# Minibinder variants against a Fido domain-containing protein

Target, a Fido domain-containing protein: MSVRYLGLADYVAIAVEVTGLDAETVMRAPNLGLADSALHAPAGIFDETEFYPDFVDKAAVLVVRLAKNHPLPDGNKRAAWVALRLFVEINVGAWSRRRPLMMRSGLCSLSPQASGARPRWRNGFAIS

Starting binder: VLSREEILETLRVGAFLILIFLDPDAEDPDDNLVEILEDLPPARVRMLQRAFDRVADPRVRRKARRVFRRYERRRQ

The two are predicted to dock like this:
Amino acid sequence: MSVRYLGLADYVAIAVEVTGLDAETVMRAPNLGLADSALHAPAGIFDETEFYPDFVDKAAVLVVRLAKNHPLPDGNKRAAWVALRLFVEINVGAWSRRRPLMMRSGLCSLSPQASGARPRWRNGFAIS
Amino acid sequence: VLSREEILETLRVGAFLILIFLDPDAEDPDDNLVEILEDLPPARVRMLQRAFDRVADPRVRRKARRVFRRYERRRQ
Repeated sequence: MSVRYLGLADYVAIAVEVTGLDAETVMRAPNLGLADSALHAPAGIFDETEFYPDFVDKAAVLVVRLAKNHPLPDGNKRAAWVALRLFVEINVGAWSRRRPLMMRSGLCSLSPQASGARPRWRNGFAIS
Repeated sequence: VLSREEILETLRVGAFLILIFLDPDAEDPDDNLVEILEDLPPARVRMLQRAFDRVADPRVRRKARRVFRRYERRRQ
């Protein structure tokens, strides 16, 4: 069964929730393309081999890129958290209703630093 | 289909990454970060440690080293 990935429409909905801006305003944000790039990173492949074969690594690159790329004027870290939760949820819907309490406490504000991301992220957090 | 263990590891790694990049100059959430590491398999913690040695931002690298040192002390 293949992994389901977030799309730009999903991110816009998250951004509306996090920033309080309306969808039209979010859609016009000049750096929205950086979010789109971050959303595609987990599915990255080279020579028919995935850069991030493990789901944990897919989630890691998604979160780091969203935090690093600063696609929103504010709330980029909270948006990354919500995106992480949604990414997990669309791949295991039933699990999302049993969220661990510790993961809820991880919703505090976030910094956008993420140089652990290398051009390919092939050995960062779980490259075998 | 993701196993429960994969889901939990994913959320813990994701939370660690979000929190450590949240405010690298913040003084106080190190205990939260150490608690996350304690709930991860040791092999995953070592992989994270190696990855953070390569992080270019010195504030993040310094905070990560402080968190990993505290994690090691609490295990001893």

All structures and changes in binding described here were predicted, not measured.

## 1. R44→K

Binder R44, in helix 3, lay against target V56 and formed a salt bridge with D57. With lysine there, predicted affinity decreased sharply. The variant could not be placed reliably on the target. Since lysine keeps the charge, arginine's reach or broad guanidinium group probably mattered.

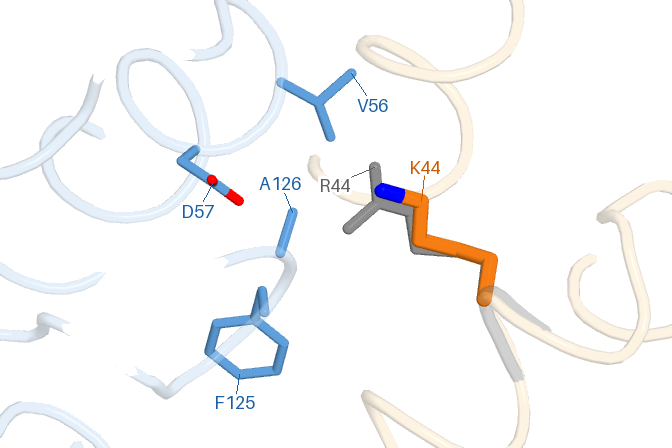
R44→K overlaid on the earlier pose, with the old side chain gray, the new one orange, and target V56, D57 and F125 blue. Throughout, dashed lines are the polar contacts of just the one model drawn; the text follows the consensus of the predictions, so the two can differ.

## 2. L8→E and G14→S

In binder helix 1, L8 had no consistent partner, while G14 grazed target V63 and L84. The pair caused a large decrease in predicted affinity. No dependable binding mode emerged. Serine may have crowded a close, nonpolar approach, although the new charge could also have been responsible.

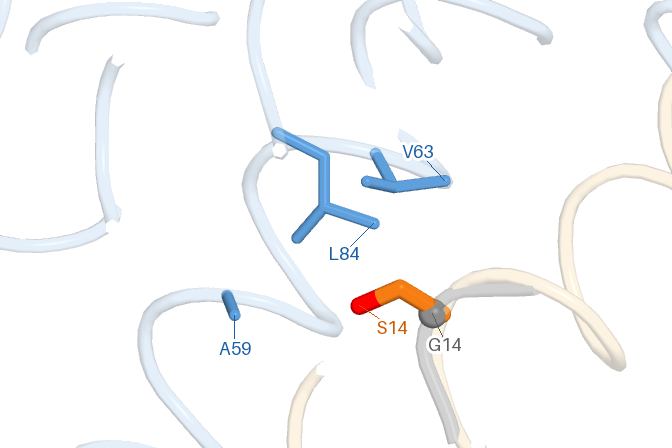
G14→S overlaid on the earlier pose, with target A59, V63 and L84.

## 3. D23→Y and A56→Y

Neither of these binder loop residues made lasting contact with the target. Predicted affinity decreased when both became tyrosine. The binder shifted, with its Y23 against target K77 and its Y56 still unengaged. These contacts did not explain the loss.

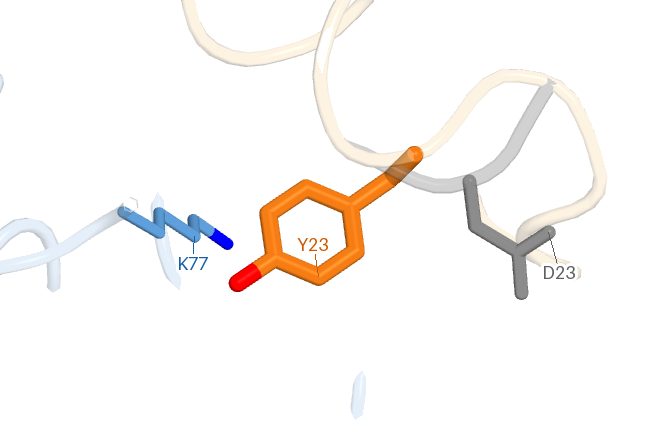
D23→Y beside target K77.

## 4. F21→Y

F21, in binder helix 1, rested on target V64. Tyrosine increased predicted affinity, and this variant replaced the start as the working design. In a shifted pose, Y21 kept target V64 and added K68, while binder A15 reached target W121. A ring with a polar tip plausibly suits this boundary between a nonpolar patch and a lysine.

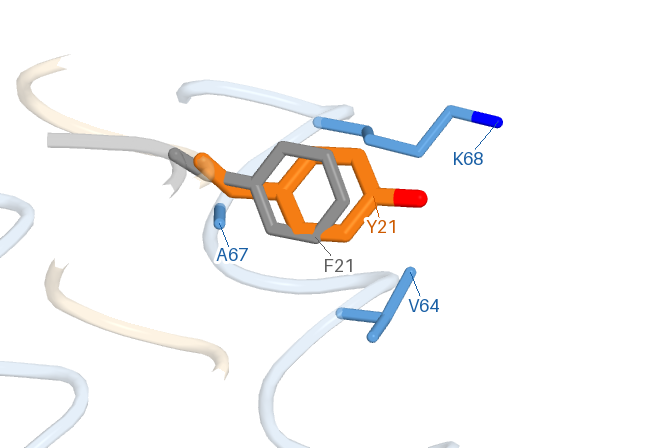
F21→Y with target V64, A67 and K68.

## 5. E6→I and R12→I

In helix 1, binder E6 brushed target V56, and binder R12 leaned on target W121. Predicted affinity fell steeply with the two isoleucines. I6 met target F55, I12 had no regular partner, and the binder shifted. Its Y21 gained target A67, but its L17 lost V63 and its R44 lost V56 and D57. The added nonpolar contacts apparently could not offset those losses.

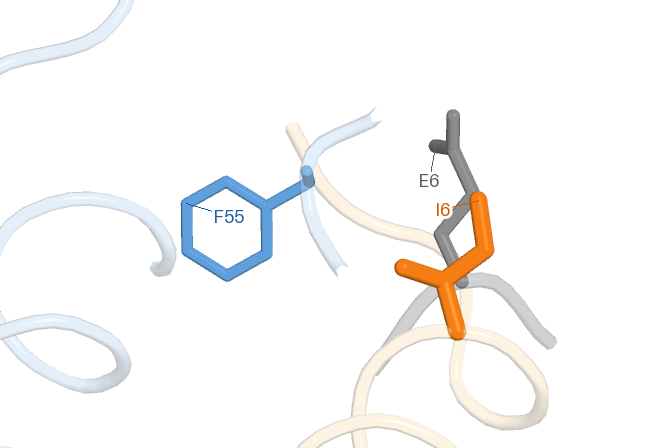
E6→I next to target F55.

## 6. T10→M and N32→Y

Binder T10, in helix 1, sat against target F55 and V88, while N32 in helix 2 contacted target R118. The result was a large drop in predicted affinity. The binder docked differently, with M10 on target W121 and Y32 on target K77 and W81. Either larger side chain might have disfavored the previous arrangement.

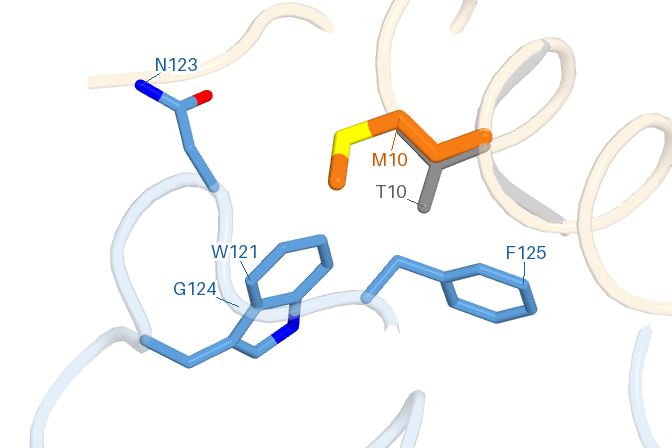
T10→M in the new pose, with target W121, N123 and F125.

## 7. L17→W and L22→I

On helix 1, binder L17 covered target A60, V63 and V64, and binder L22 met target A67, N76 and K77. Together the mutations decreased predicted affinity. W17 contacted target V64 and W121, hydrogen-bonding to the latter's backbone, while I22 only skimmed K77. As the pose shifted, binder I36 and D39 engaged target W81, and D39 formed a salt bridge with target R85. However, binder A15 lost W121, and R44 lost V56 and D57. The bulky indole may have displaced a better-fitting arrangement.

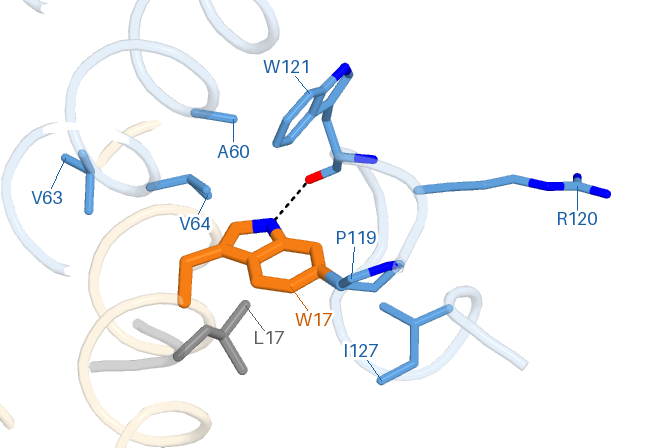
L17→W with target A60, V63, V64 and W121.

## 8. L8→R and I18→T

Binder L8 lacked a steady partner, whereas I18, further along helix 1, nestled among target V63, K77, A80 and W81. Predicted affinity decreased greatly, and the modelled placement became uncertain. A smaller, polar threonine would probably fill this largely hydrophobic site poorly, though its effect was not separated from the arginine's.

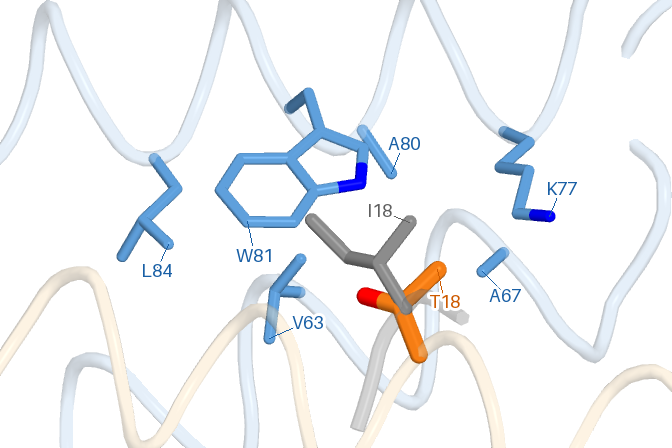
I18→T among target V63, K77, A80 and W81.

## 9. I7→M and N32→W

Binder I7, early in helix 1, touched target V88 and V92, and binder N32 touched target R118. This variant had much lower predicted affinity. It adopted another pose, with M7 on target V92 and W32 on target K77, R78 and W81. As in variant 6, an aromatic residue at position 32 may have drawn helix 2 toward a competing site.

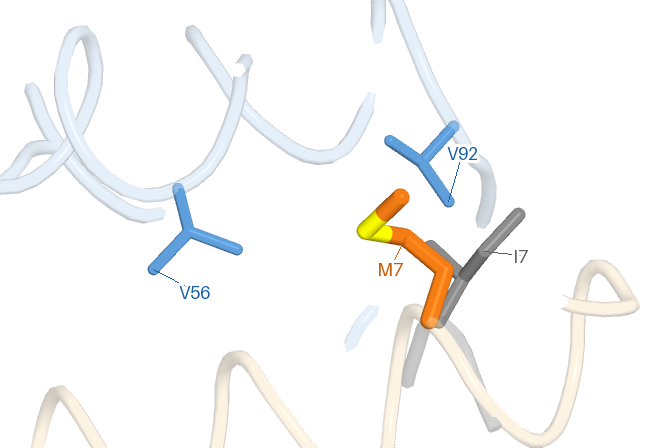
I7→M in the new pose, with target V56 and V92.

## 10. V1→P and I7→A

The binder's N-terminal V1 made only glancing contact with target M1, while its I7 rested on target V88 and V92. Predicted affinity increased, and both mutations joined Y21 in the working design. The binder shifted, placing A7 against target W95 and L101, and P1 lightly against N91, V92 and G93. Binder L2 gained target V88, and its backbone hydrogen-bonded to W95 and to the N91 backbone, although binder A15 lost W121. A smaller residue at position 7 may have allowed a closer approach, or proline may have stiffened the terminus.

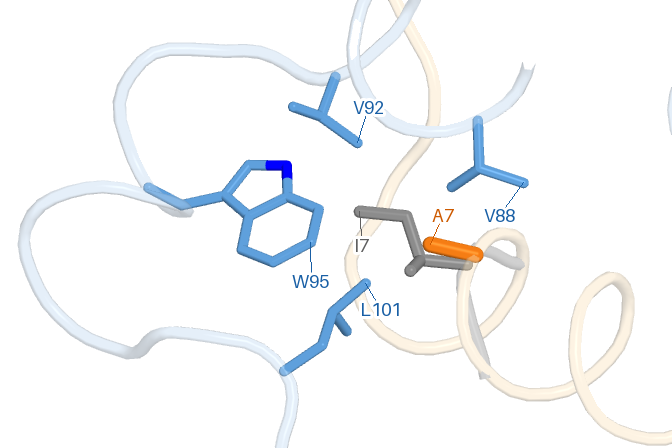
I7→A with target V88, V92, W95 and L101.

## 11. T10→F

Binder T10 still lay against target F55 and V88. Phenylalanine alone was enough to decrease predicted affinity drastically. No well-defined complex was obtained. The site probably lacked room for a ring despite its nonpolar character, consistent with the methionine in variant 6.

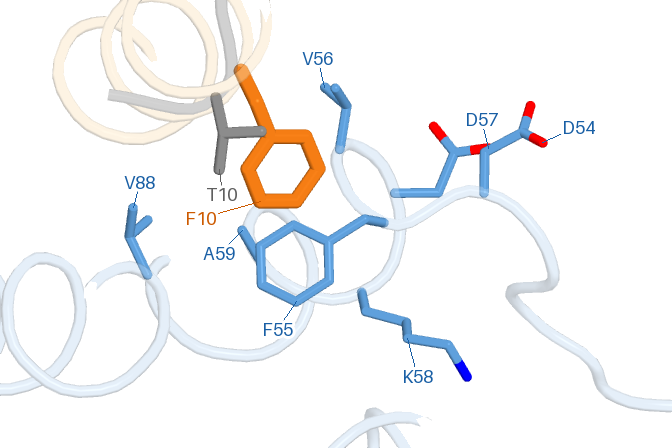
T10→F overlaid on the earlier pose, with target F55, V56, A59 and V88.

## 12. L22→A and N32→E

Binder L22 contacted target A67 and K77, while binder N32 no longer had a consistent partner. Predicted affinity rose, and this variant became the working design. A22 retained target K77. E32 lay against target L107 and hydrogen-bonded to the backbone of C108 and S109 and to the S109 side chain. A carboxylate readily accepts bonds from backbone amides and hydroxyls, which offers a likely explanation, although neither mutation was tested alone.

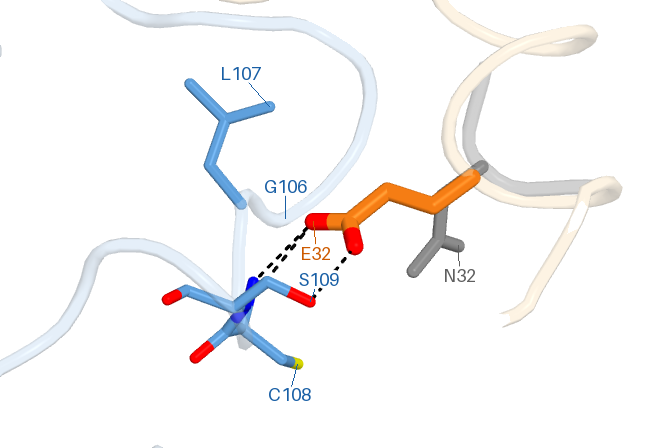
N32→E with target G106, L107, C108 and S109.

## 13. G14→L and E38→Y

Binder G14 lightly touched target V63 and L84, and E38 in helix 2 just reached target R104. A large decrease in predicted affinity followed, with no trustworthy docking arrangement. Taken with variant 2, this suggested little room for a side chain at position 14, though both variants carried a second mutation.

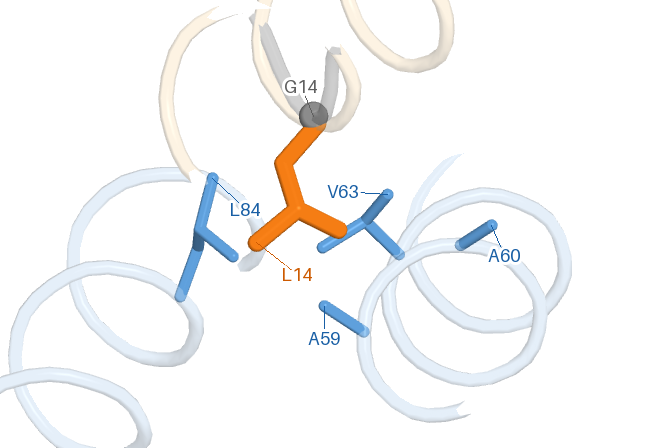
G14→L overlaid on the earlier pose, with target A59, A60, V63 and L84.

## 14. T10→M and L17→R

Binder T10 adjoined target F55 and V88, and binder L17 lay over target A60 and V64. Predicted affinity dropped far below that of the working design. The binder's position could not be established. Methionine may have overfilled one site, while arginine would have brought a charge onto a nonpolar patch.

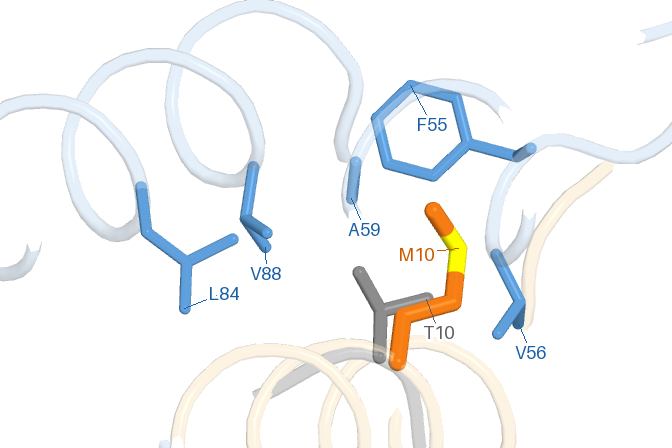
T10→M overlaid on the earlier pose, with target F55, L84 and V88.

## 15. A7→S and E38→V

Binder A7 contacted target W95 and L101, while binder E38 was at the fringe of target R104. Predicted affinity was essentially unchanged, so the working design was kept. S7 preserved both contacts, V38 made none consistently, and binder D39 lost its packing against R104. Serine was presumably small enough to stand in for alanine.

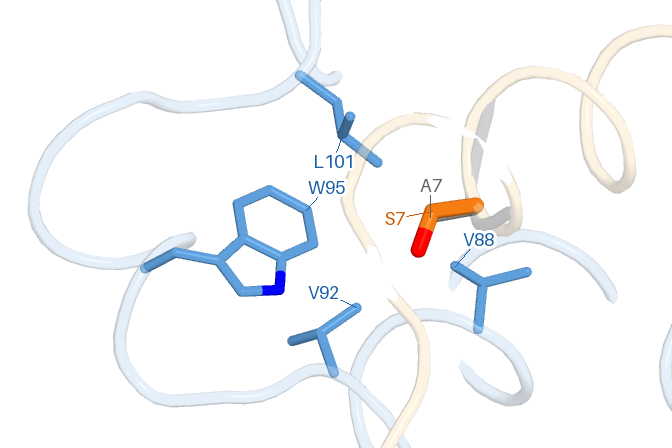
A7→S with target V88, V92, W95 and L101.

## 16. D39→I and R44→F

Binder D39, in helix 2, lay against target R104 and formed a salt bridge with it, while binder R44 by now only grazed target V56. These substitutions greatly decreased predicted affinity. In a shifted pose, I39 met target P112, and F44 met P119 and W121. Binder L19 moved from target L110 to K77, and binder E32 lost its bonds to the C108 backbone and S109 side chain. Losing the salt bridge may have loosened helix 2, or the new hydrophobic residues may have pulled the binder aside.

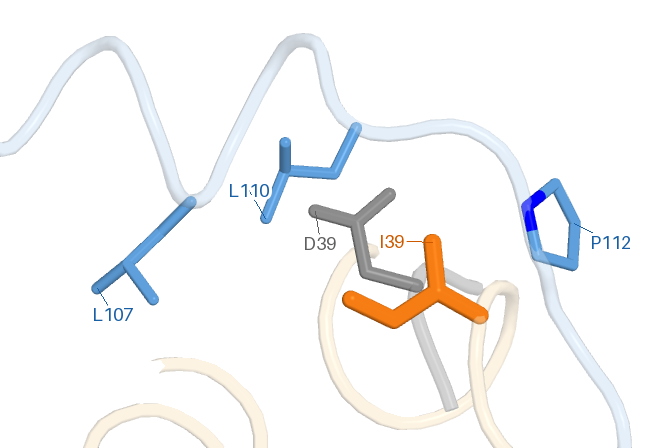
D39→I in the new pose, with target L107, L110 and P112.

## 17. R4→S and E35→R

Binder R4, in helix 1, lay along target W95, L101 and the like-charged R99. Binder E35, in helix 2, brushed target R104 and S105. Predicted affinity stayed about level, and neither mutation was kept. Neither new residue held a contact; binder L2 and A7 also lost target W95, and binder L8 lost L101. Relief of repulsion from R99 may have balanced these losses.

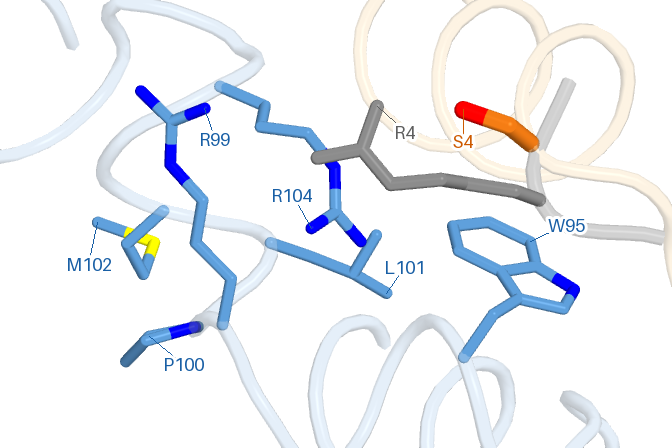
R4→S with target W95, R99 and L101.

## The final design and what the target favors

Variant 12 was the best overall, with far higher predicted affinity than the start. It carried V1→P, I7→A, F21→Y, L22→A and N32→E.

Final binder: PLSREEALETLRVGAFLILIYADPDAEDPDDELVEILEDLPPARVRMLQRAFDRVADPRVRRKARRVFRRYERRRQ

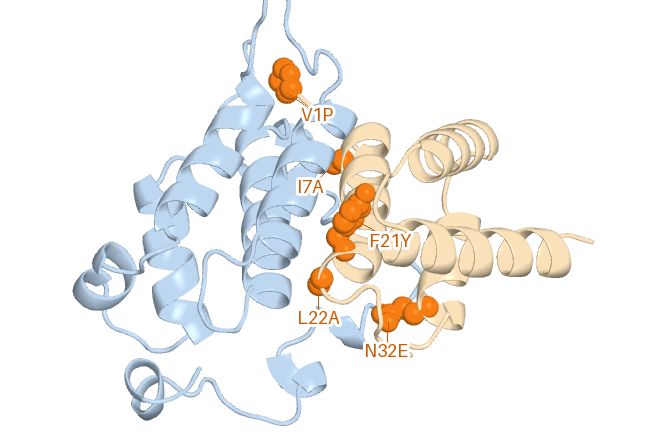
The final complex, with the target pale blue, the binder pale orange and the side chains that differ from the start as orange spheres.

The predictions favor a largely hydrophobic face on binder helix 1. Its L11 lies against target W81, L84 and V88, its L17 against A60 and V64, and its I18 against V63, A80 and W81. Between these, small residues appear preferable: alanine or serine at 7, threonine at 10 and glycine at 14. At one end, binder L2 supplies packing and backbone hydrogen bonds around target N91 and W95. At the other, tyrosine at 21 spans target V64 and K68.

On helix 2, the predictions favor acidic residues, with E32 accepting hydrogen bonds from target C108 and S109, and D39 pairing with target R104. Arginine was preferred to lysine at binder position 44 in the starting design, although its contact later became marginal.

The clearest thing to avoid is bulk at binder position 10. Paired mutations also argue, less directly, against larger residues at 14, tryptophan or arginine at 17, a polar residue at 18, aromatics at 32, and hydrophobic replacements at 6 and 12 or at 39 and 44.